Biochemist: The site on this target has a single tryptophan, sitting on a strand, and I'd like to know what a binder should do with it. The target is a zinc-ribbon domain-containing protein from Lacipirellula limnantheis, and the binder is a nanobody.
Target: MAAEYYERDGIKYEIHVQTKSGQFAARWTCPVCQTTGGPSRWFHFEKEAIDRNKVSAFIEHHNVFHKAARSAAG
Starting nanobody: EVQLVESGGGLVQAGGFLRLSCELRGSTVDGYLMAWFRQAPGKEREFVAGMGLQTFSREFVKGRFTISRDNAKSTVYLQMSSLKPEDTAIYFCARSKNPNGQVVSLEDFYWGRGTQVTVSS

Folding the sequences together gives this model.
């Protein structure tokens, strides 16, 4: 249950990794709007779980709601 | 032409349940970011929950609302439970114009007309 932070445009997204039976899943939290994503499906490698959550947090959430030019317009 | 038709809204008492549906005409839900937004009177439209490569949702709905989809019916759902008066709003369904991983702004969505949800205490 380790949490690590991944920055996009000055915003530190928290990604929590879970392990079970040698497999990995993860979830993420946005510190600005308190959106959470995941948990992902289970992967054999931790990097896969983290990368899935980066796409969800950065591409599908951050780029839509928190790009600098758009975050204040909400 | 892509059309989104929401249904399932109504009046419910606090603690109650509703299931919102959003049917797409003229296209599919598979491969796109689907999302629910809501707008209460005098407030800006706010994101509630989405489903792209995985689900994501606002903290205020954690554990209470579940987004899902039925690709064969071109339909997305919002299952709402433990409803509170502050959930009162018009709920809008949206689908990204571009496939997963290419959405860049709120203007990149097709929008439904909305369905009213009213939660009484």
């Amino acid at each position: 249950m380790a949490a690590e932070y991944y920055e996009r445009d000055g915003i530190k997204y928290e990604i929590h990794v879970q392990t079970k039976s040698g497999q990995f899943a993860a979830r993420w939290t946005c510190p600005v709007c308190q959106t959470t994503g995941g948990p992902s499906r289970w992967f054999h490698f931790e990097k896969e779980a983290i990368d899935r959550n980066k796409v969800s947090a950065f591409i599908e959430h951050h780029n839509v709601f928190h790009k600098a030019a758009r975050s204040a317009a909400g | 032409e892509v059309q989104l038709v929401e249904s399932g809204g109504g009046l419910v008492q606090a603690g109650g349940f509703l299931r919102l549906s959003c049917e797409l005409r003229g296209s599919t839900v598979d491969g796109y970011l689907m999302a629910w937004f809501r707008q209460a009177p005098g407030k800006e439209r706010e994101f509630v929950a989405g489903m792209g490569l995985q689900t994501f949702s606002r903290e205020f709905v954690k554990g209470r609302f579940t987004i899902s989809r039925d690709n064969a019916k071109s339909t997305v759902y919002l299952q709402m439970s433990s409803l509170k008066p502050e959930d009162t709003a018009i709920y809008f369904c949206a689908r990204s114009k571009n496939p997963n991983g290419q959405v860049v702004s709120l203007e990149d969505f097709y929008w439904g007309r909305g369905t009213q949800v009213t939660v009484s205490s």

Structural biologist: That tryptophan is the target's W28. In the starting model, the binder's F56, in CDR2, lies against it and also touches T35, E60 and H61. The rest of CDR2 runs along the target's strand residues 34 to 38, while CDR3 and framework residues F37 and F47 cover the helix around V64 and F65. Keep in mind that all the structures and binding outcomes we discuss are computed; none has been measured.

Biochemist: Take R58Y first. R58 is in CDR2, and its side chain hydrogen-bonds to the backbone of the target's C33. What does tyrosine do there?

Structural biologist: This mutant comes out far behind in the prediction, so the starting design stays the baseline. The model of the complex is too uncertain to read contacts for Y58. Probably the uncharged, rigid ring can't stand in for arginine's long, flexible, positive side chain.

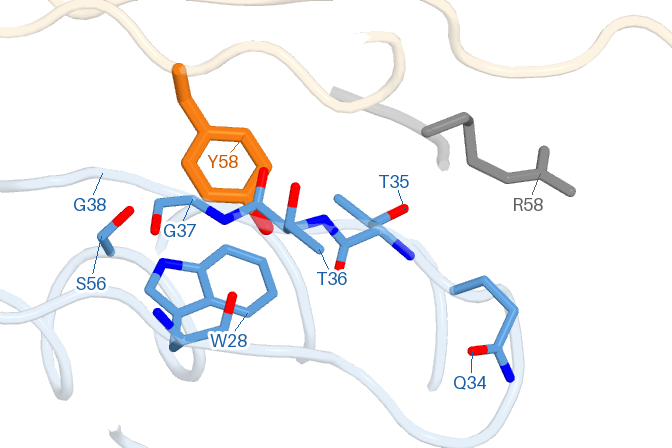
R58Y laid onto the earlier design's pose, with the old side chain in gray, the new one in orange and target residues including W28, Q34, T35 and T36 in blue. Dashes in these pictures mark polar contacts in a single prediction; the text counts only contacts that most of the models share.

Biochemist: And E107D, in CDR3? E107 has no steady contact with the target.

Structural biologist: The prediction hardly moves, and the baseline is kept. D107 has no steady contact either, and the negative charge is preserved, so a near-neutral result is unsurprising.

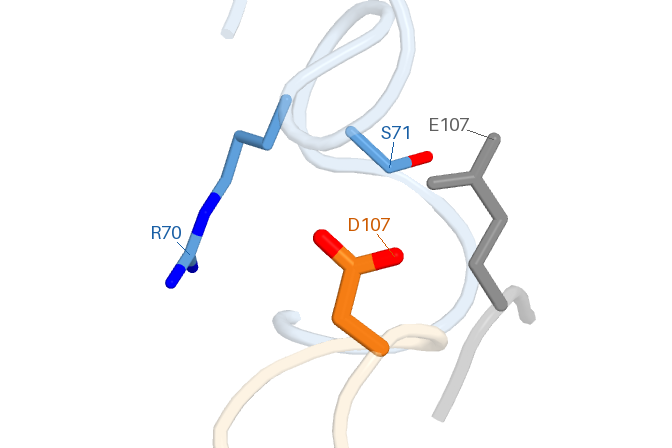
E107D, shown with target residues R70 and S71.

Biochemist: Next, S57A+R58P+S105T. S57 pairs backbone to backbone with the target's T36, R58 makes its bond to C33, and S105 in CDR3 lightly touches N63 and V64.

Structural biologist: The triple mutant is predicted to bind worse, and the baseline holds. None of the three new residues is placed reliably. Proline has neither arginine's charge nor its reach, which may well contribute, but the edits aren't separated.

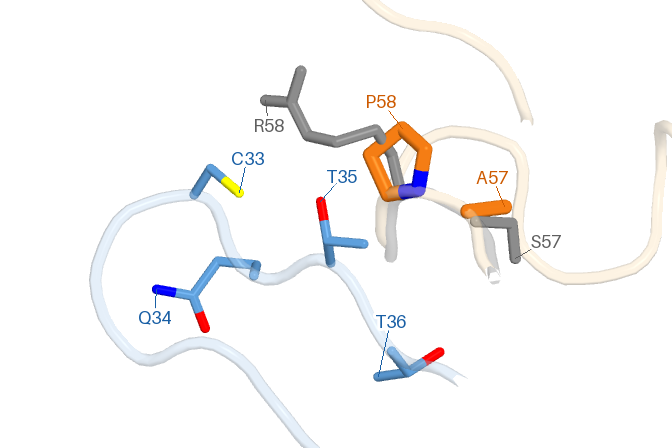
S57A and R58P, shown with target residues C33, Q34, T35 and T36.

Biochemist: What about S57Y+N100G+V104S+S105T? Besides S57's pairing with T36, the old CDR3 residues make only light contacts: N100 with E60, S105 with N63 and V64, and V104 with those two plus K67 and R70.

Structural biologist: It underperforms in silico, so nothing is carried forward. The new contacts can't be read with confidence, and with four edits at once, the model gives no basis for blaming one.

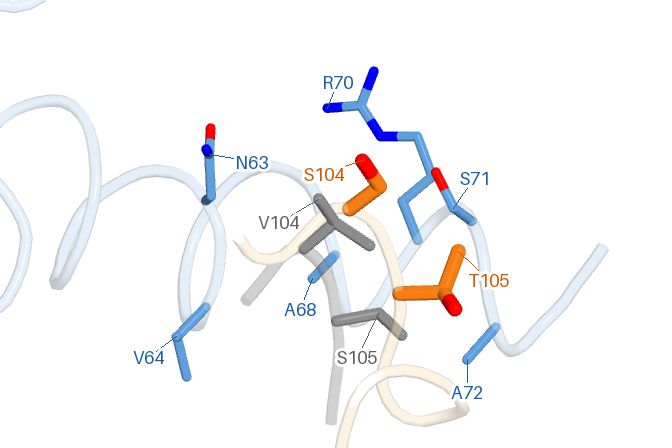
V104S and S105T, shown with target residues including N63, V64, R70 and S71.

Biochemist: Then S57D+R58A+V103Y. Here V103, in CDR3, rests against the target's V64, and the two CDR2 residues have the roles we've described.

Structural biologist: The modelled interface deteriorates, and the baseline stands. Again the pose is too uncertain to show replacement contacts. Alanine is too short to do what R58 did, a plausible part of the loss, though the other two edits may share it.

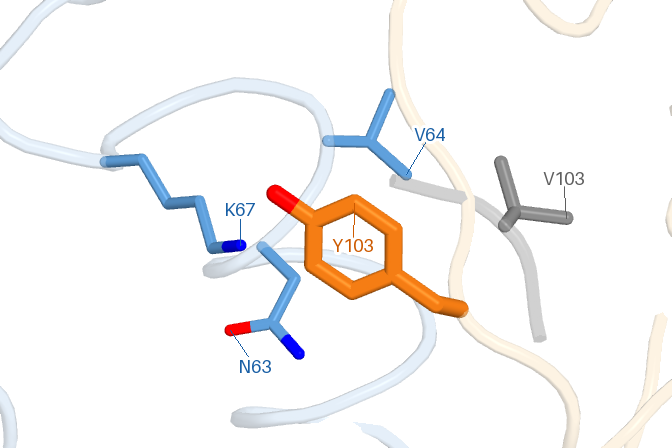
V103Y laid onto the earlier design's pose, with target residues N63, V64 and K67.

Biochemist: Now a single edit, Q54L. Q54 is in CDR2, touching G38 and S56 and hydrogen-bonding to N53.

Structural biologist: This mutant is predicted to bind better and becomes the baseline. L54 gives up the hydrogen bond but touches G38, S40, R52, N53 and S56. The likely reason is that a greasy side chain with broader contact more than repays the lost bond.

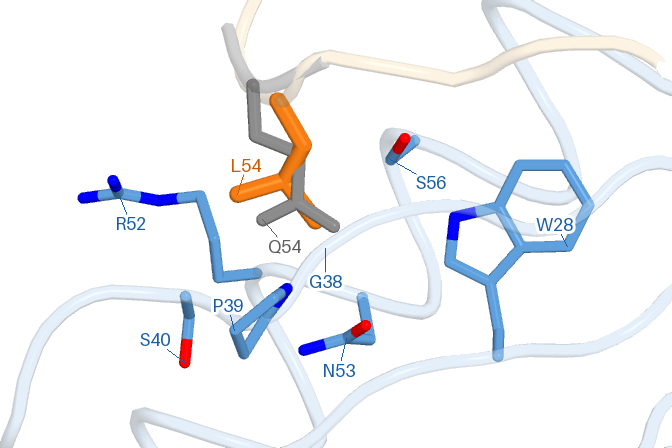
Q54L, shown with target residues including G38, S40, R52, N53 and S56.

Biochemist: On that baseline, F56Y+Q102A+V104N. F56 is the residue on W28, T35, E60 and H61; in CDR3, Q102 grazes I59 and V104 grazes N63 and V64.

Structural biologist: It comes out behind in the prediction, and the L54 design remains the baseline. Y56 keeps W28, T35 and E60 but loses H61. A102 has no steady contact, N104 lightly meets N63 and K67, and E59 gains a backbone pairing with Q34. Alanine's shorter side chain may cost something at I59, but the trial can't isolate that.

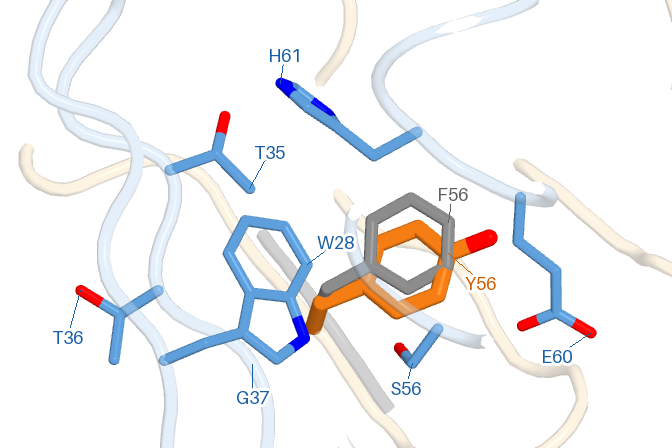
F56Y, shown with target residues including W28, T35, E60 and H61.

Biochemist: And S57K alone, where S57 pairs with T36 through its backbone?

Structural biologist: The mutant underperforms in silico, so serine stays. K57 keeps the very same backbone pairing, so the contacts don't explain the drop.

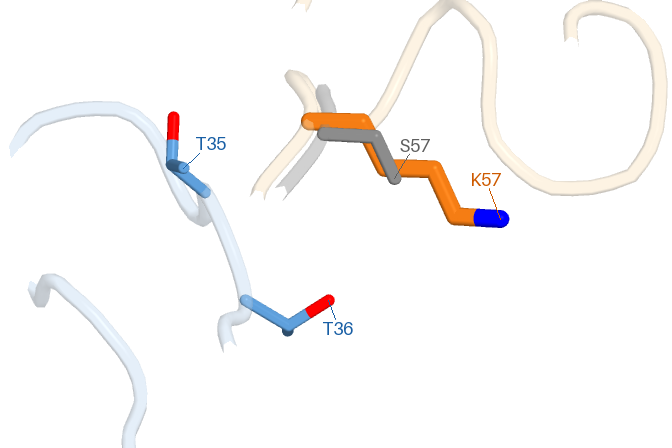
S57K, shown with target residues T35 and T36.

Biochemist: How about R58E+Q102F+S105L? In this baseline, R58 has light contact with C33 and T35, Q102 with I59, and S105 with N63 and V64.

Structural biologist: It is predicted to bind far worse, and the baseline is unchanged. No new contact can be trusted. Reversing the charge at 58 is a reasonable suspect, but the two bulky CDR3 edits came with it.

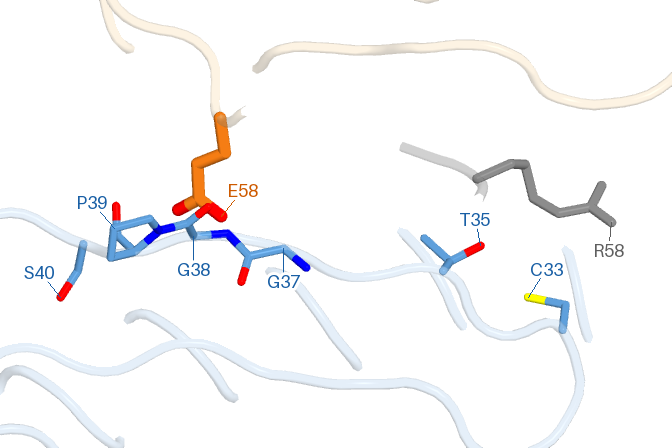
R58E laid onto the earlier design's pose, with target residues including C33, T35, G37 and G38.

Biochemist: Next is G52S+L53S+F109W. G52 lightly touches E60. L53 lies on R52, V55 and E60, with its backbone hydrogen-bonded to E60, and F109 in CDR3 sits against V64.

Structural biologist: The modelled interface deteriorates sharply, and the baseline survives. The new residues have no dependable placement. Serine is much shorter than leucine, so position 53 has probably lost some of its cover, though the share of each edit is unknown.

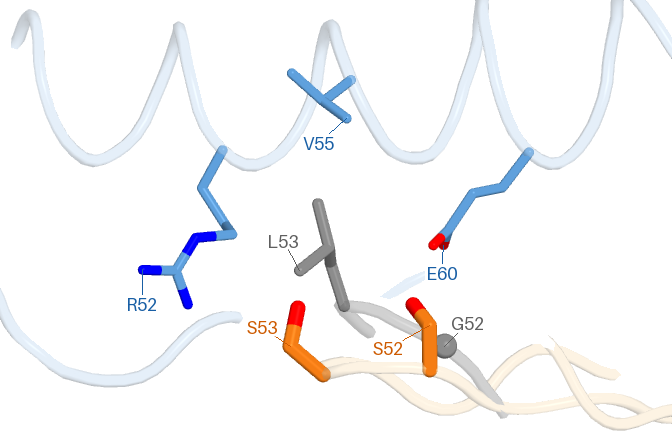
L53S and G52S laid onto the earlier design's pose, with target residues R52, V55 and E60.

Biochemist: Staying in CDR2, what of G52L+T55Y+E59D? T55 pairs backbone to backbone with G38, E59 brushes Q34 and T36, and G52 is still the light neighbour of E60.

Structural biologist: This one falls far behind in the prediction, leaving the baseline as it was. The pose is too uncertain to read. Two much larger side chains in a closely fitted loop could crowd the target, but that is only an inference about a triple edit.

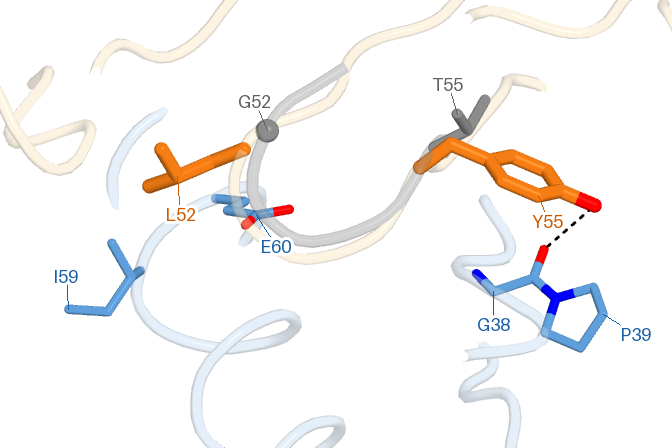
T55Y and G52L, shown with target residues G38, P39, I59 and E60.

Biochemist: Then M34V+L53Q+V104N+S105G. M34, in CDR1, has no steady target contact. L53 has the contacts just described, and V104 and S105 both graze N63 and V64.

Structural biologist: It outperforms the baseline in silico and replaces it. Q53 keeps L53's contacts and its backbone bond to E60, and adds a hydrogen bond to R52. N104 hydrogen-bonds to K67, G105 still touches N63 and V64 lightly, V34 stays out of contact, and E59 now lies against Q34. Polar side chains facing the charged R52 and K67 may help, but the credit belongs to the set.

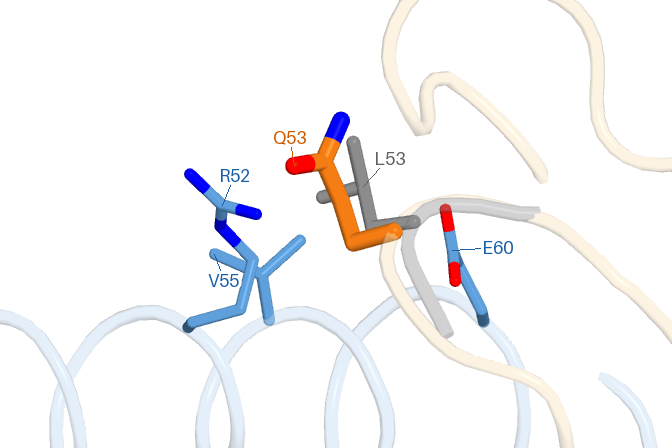
L53Q, shown with target residues R52, V55 and E60.

Biochemist: With that baseline, F56Y by itself? F56 still covers W28, T35, E60 and H61.

Structural biologist: The mutant is predicted to bind far worse, so F56 stays. Y56 holds on to W28, T35 and E60 and gains a hydrogen bond to E60's backbone, while H61 drops out. A loss that large isn't explained by these contacts.

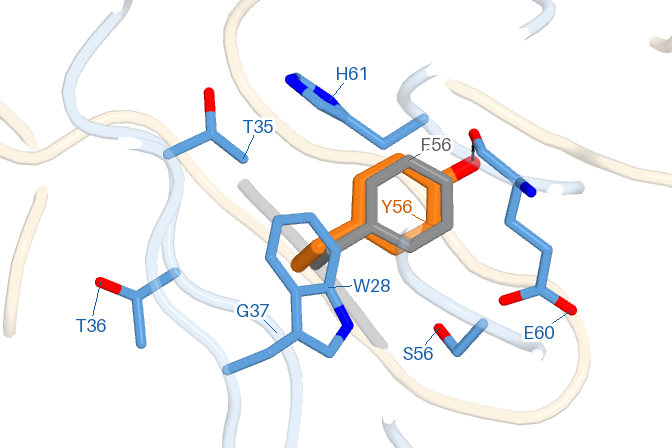
F56Y, shown with target residues including W28, T35, E60 and H61.

Biochemist: And Q53L+F56Y+S57K? That puts leucine back at 53, where Q53 bonds to R52 and E60 and also touches V55. F56 and S57 have their usual partners, W28 and T36 among them.

Structural biologist: The triple mutant comes out ahead in the prediction and is the new baseline. L53's backbone bonds to R52 and E60, and its side chain reaches V55, S56 and I59. Y56 touches W28, G37 and S56 and hydrogen-bonds to E60, while K57 keeps the T36 pairing. L54 adds G37, and Q102 now rests on I59 and bonds to N63. A polar hydroxyl suits the charged E60, but F56Y alone fell far behind, so the gain seems to depend on the combination.

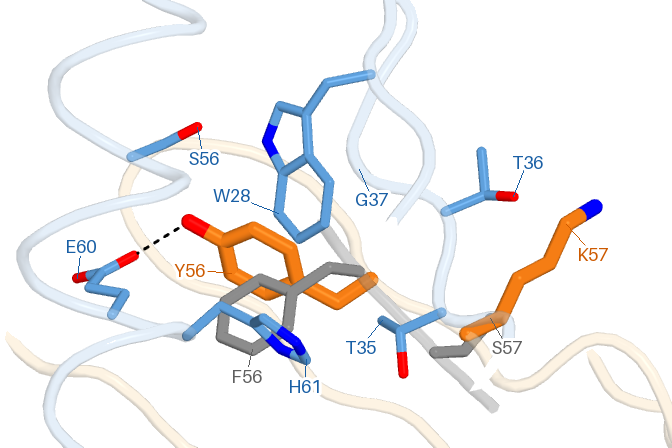
F56Y and S57K, shown with target residues including W28, T36, G37, S56 and E60.

Biochemist: What about G52S+L54T+K57V+L106F? L54 covers G37, G38, S40, N53 and S56, K57 pairs with T36, G52 grazes E60, and L106 in CDR3 lightly touches V64 and F65.

Structural biologist: It underperforms by a wide margin in silico, and the baseline is retained. The contacts can't be read reliably. Threonine is shorter and less greasy than leucine, so 54 may be part of the problem, but four edits are mixed here.

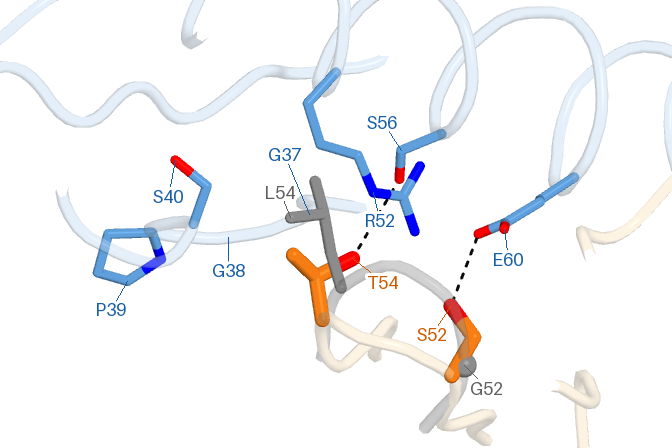
L54T and G52S, shown with target residues including G37, G38, S40, S56 and E60.

Biochemist: And L106G, which removes the side chain near V64 and F65?

Structural biologist: The mutant is predicted to bind far worse, so L106 stays. G106 has no confident placement. Light as the old contact was, losing a greasy side chain beside V64 and F65 is the likeliest cause.

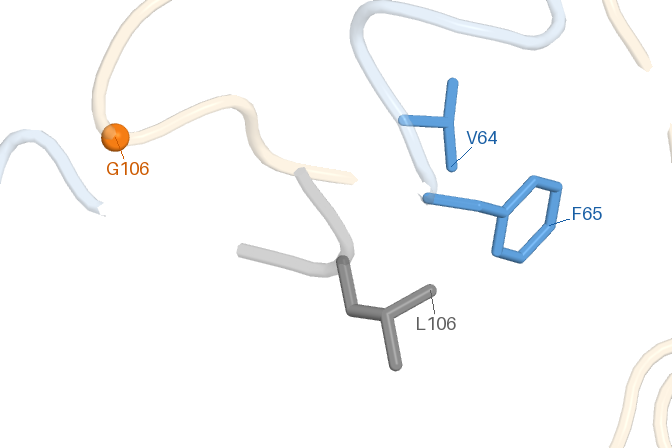
L106G laid onto the earlier design's pose, with target residues V64 and F65.

Biochemist: So which design stands at the end?

Structural biologist: The one from Q53L+F56Y+S57K, which also carries Q54L, M34V, V104N and S105G. It is predicted to bind far better than the start.
Final nanobody: EVQLVESGGGLVQAGGFLRLSCELRGSTVDGYLVAWFRQAPGKEREFVAGMGLLTYKREFVKGRFTISRDNAKSTVYLQMSSLKPEDTAIYFCARSKNPNGQVNGLEDFYWGRGTQVTVSS

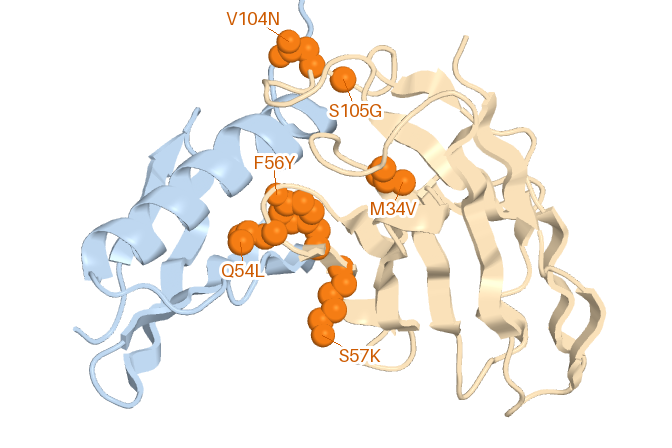
The whole final complex, with the target in pale blue, the binder in pale orange and the side chains that differ from the start as orange spheres.

Biochemist: Then what does this target want from a binder?

Structural biologist: In CDR2, the predictions favor a greasy leucine at 54, the clearest gain because it was tested alone. They favor keeping R58: tyrosine alone fell far behind, and proline, alanine and glutamate appeared only in losing mixes. Position 53 accepts leucine or glutamine in winning sets, while serine appeared in a losing one.

Biochemist: And for W28?

Structural biologist: An aromatic at 56. Phenylalanine works in most of these backgrounds, and tyrosine pays off only alongside Q53L and S57K. Lysine at 57 also depends on context. Residues 55, 57 and 59 pair with the strand through their backbones, so edits there call for caution.

Biochemist: What about the helix?

Structural biologist: It favors greasy side chains: F37 and F47 on F65, V103 and F109 on V64, and L106 beside both. Q102 and N104 add polar contacts to N63 and K67. Avoid stripping L106 to glycine or giving up R58's positive charge, and be wary of replacing G52, though its edits were never tested alone. E107 looks tolerant, at least of aspartate.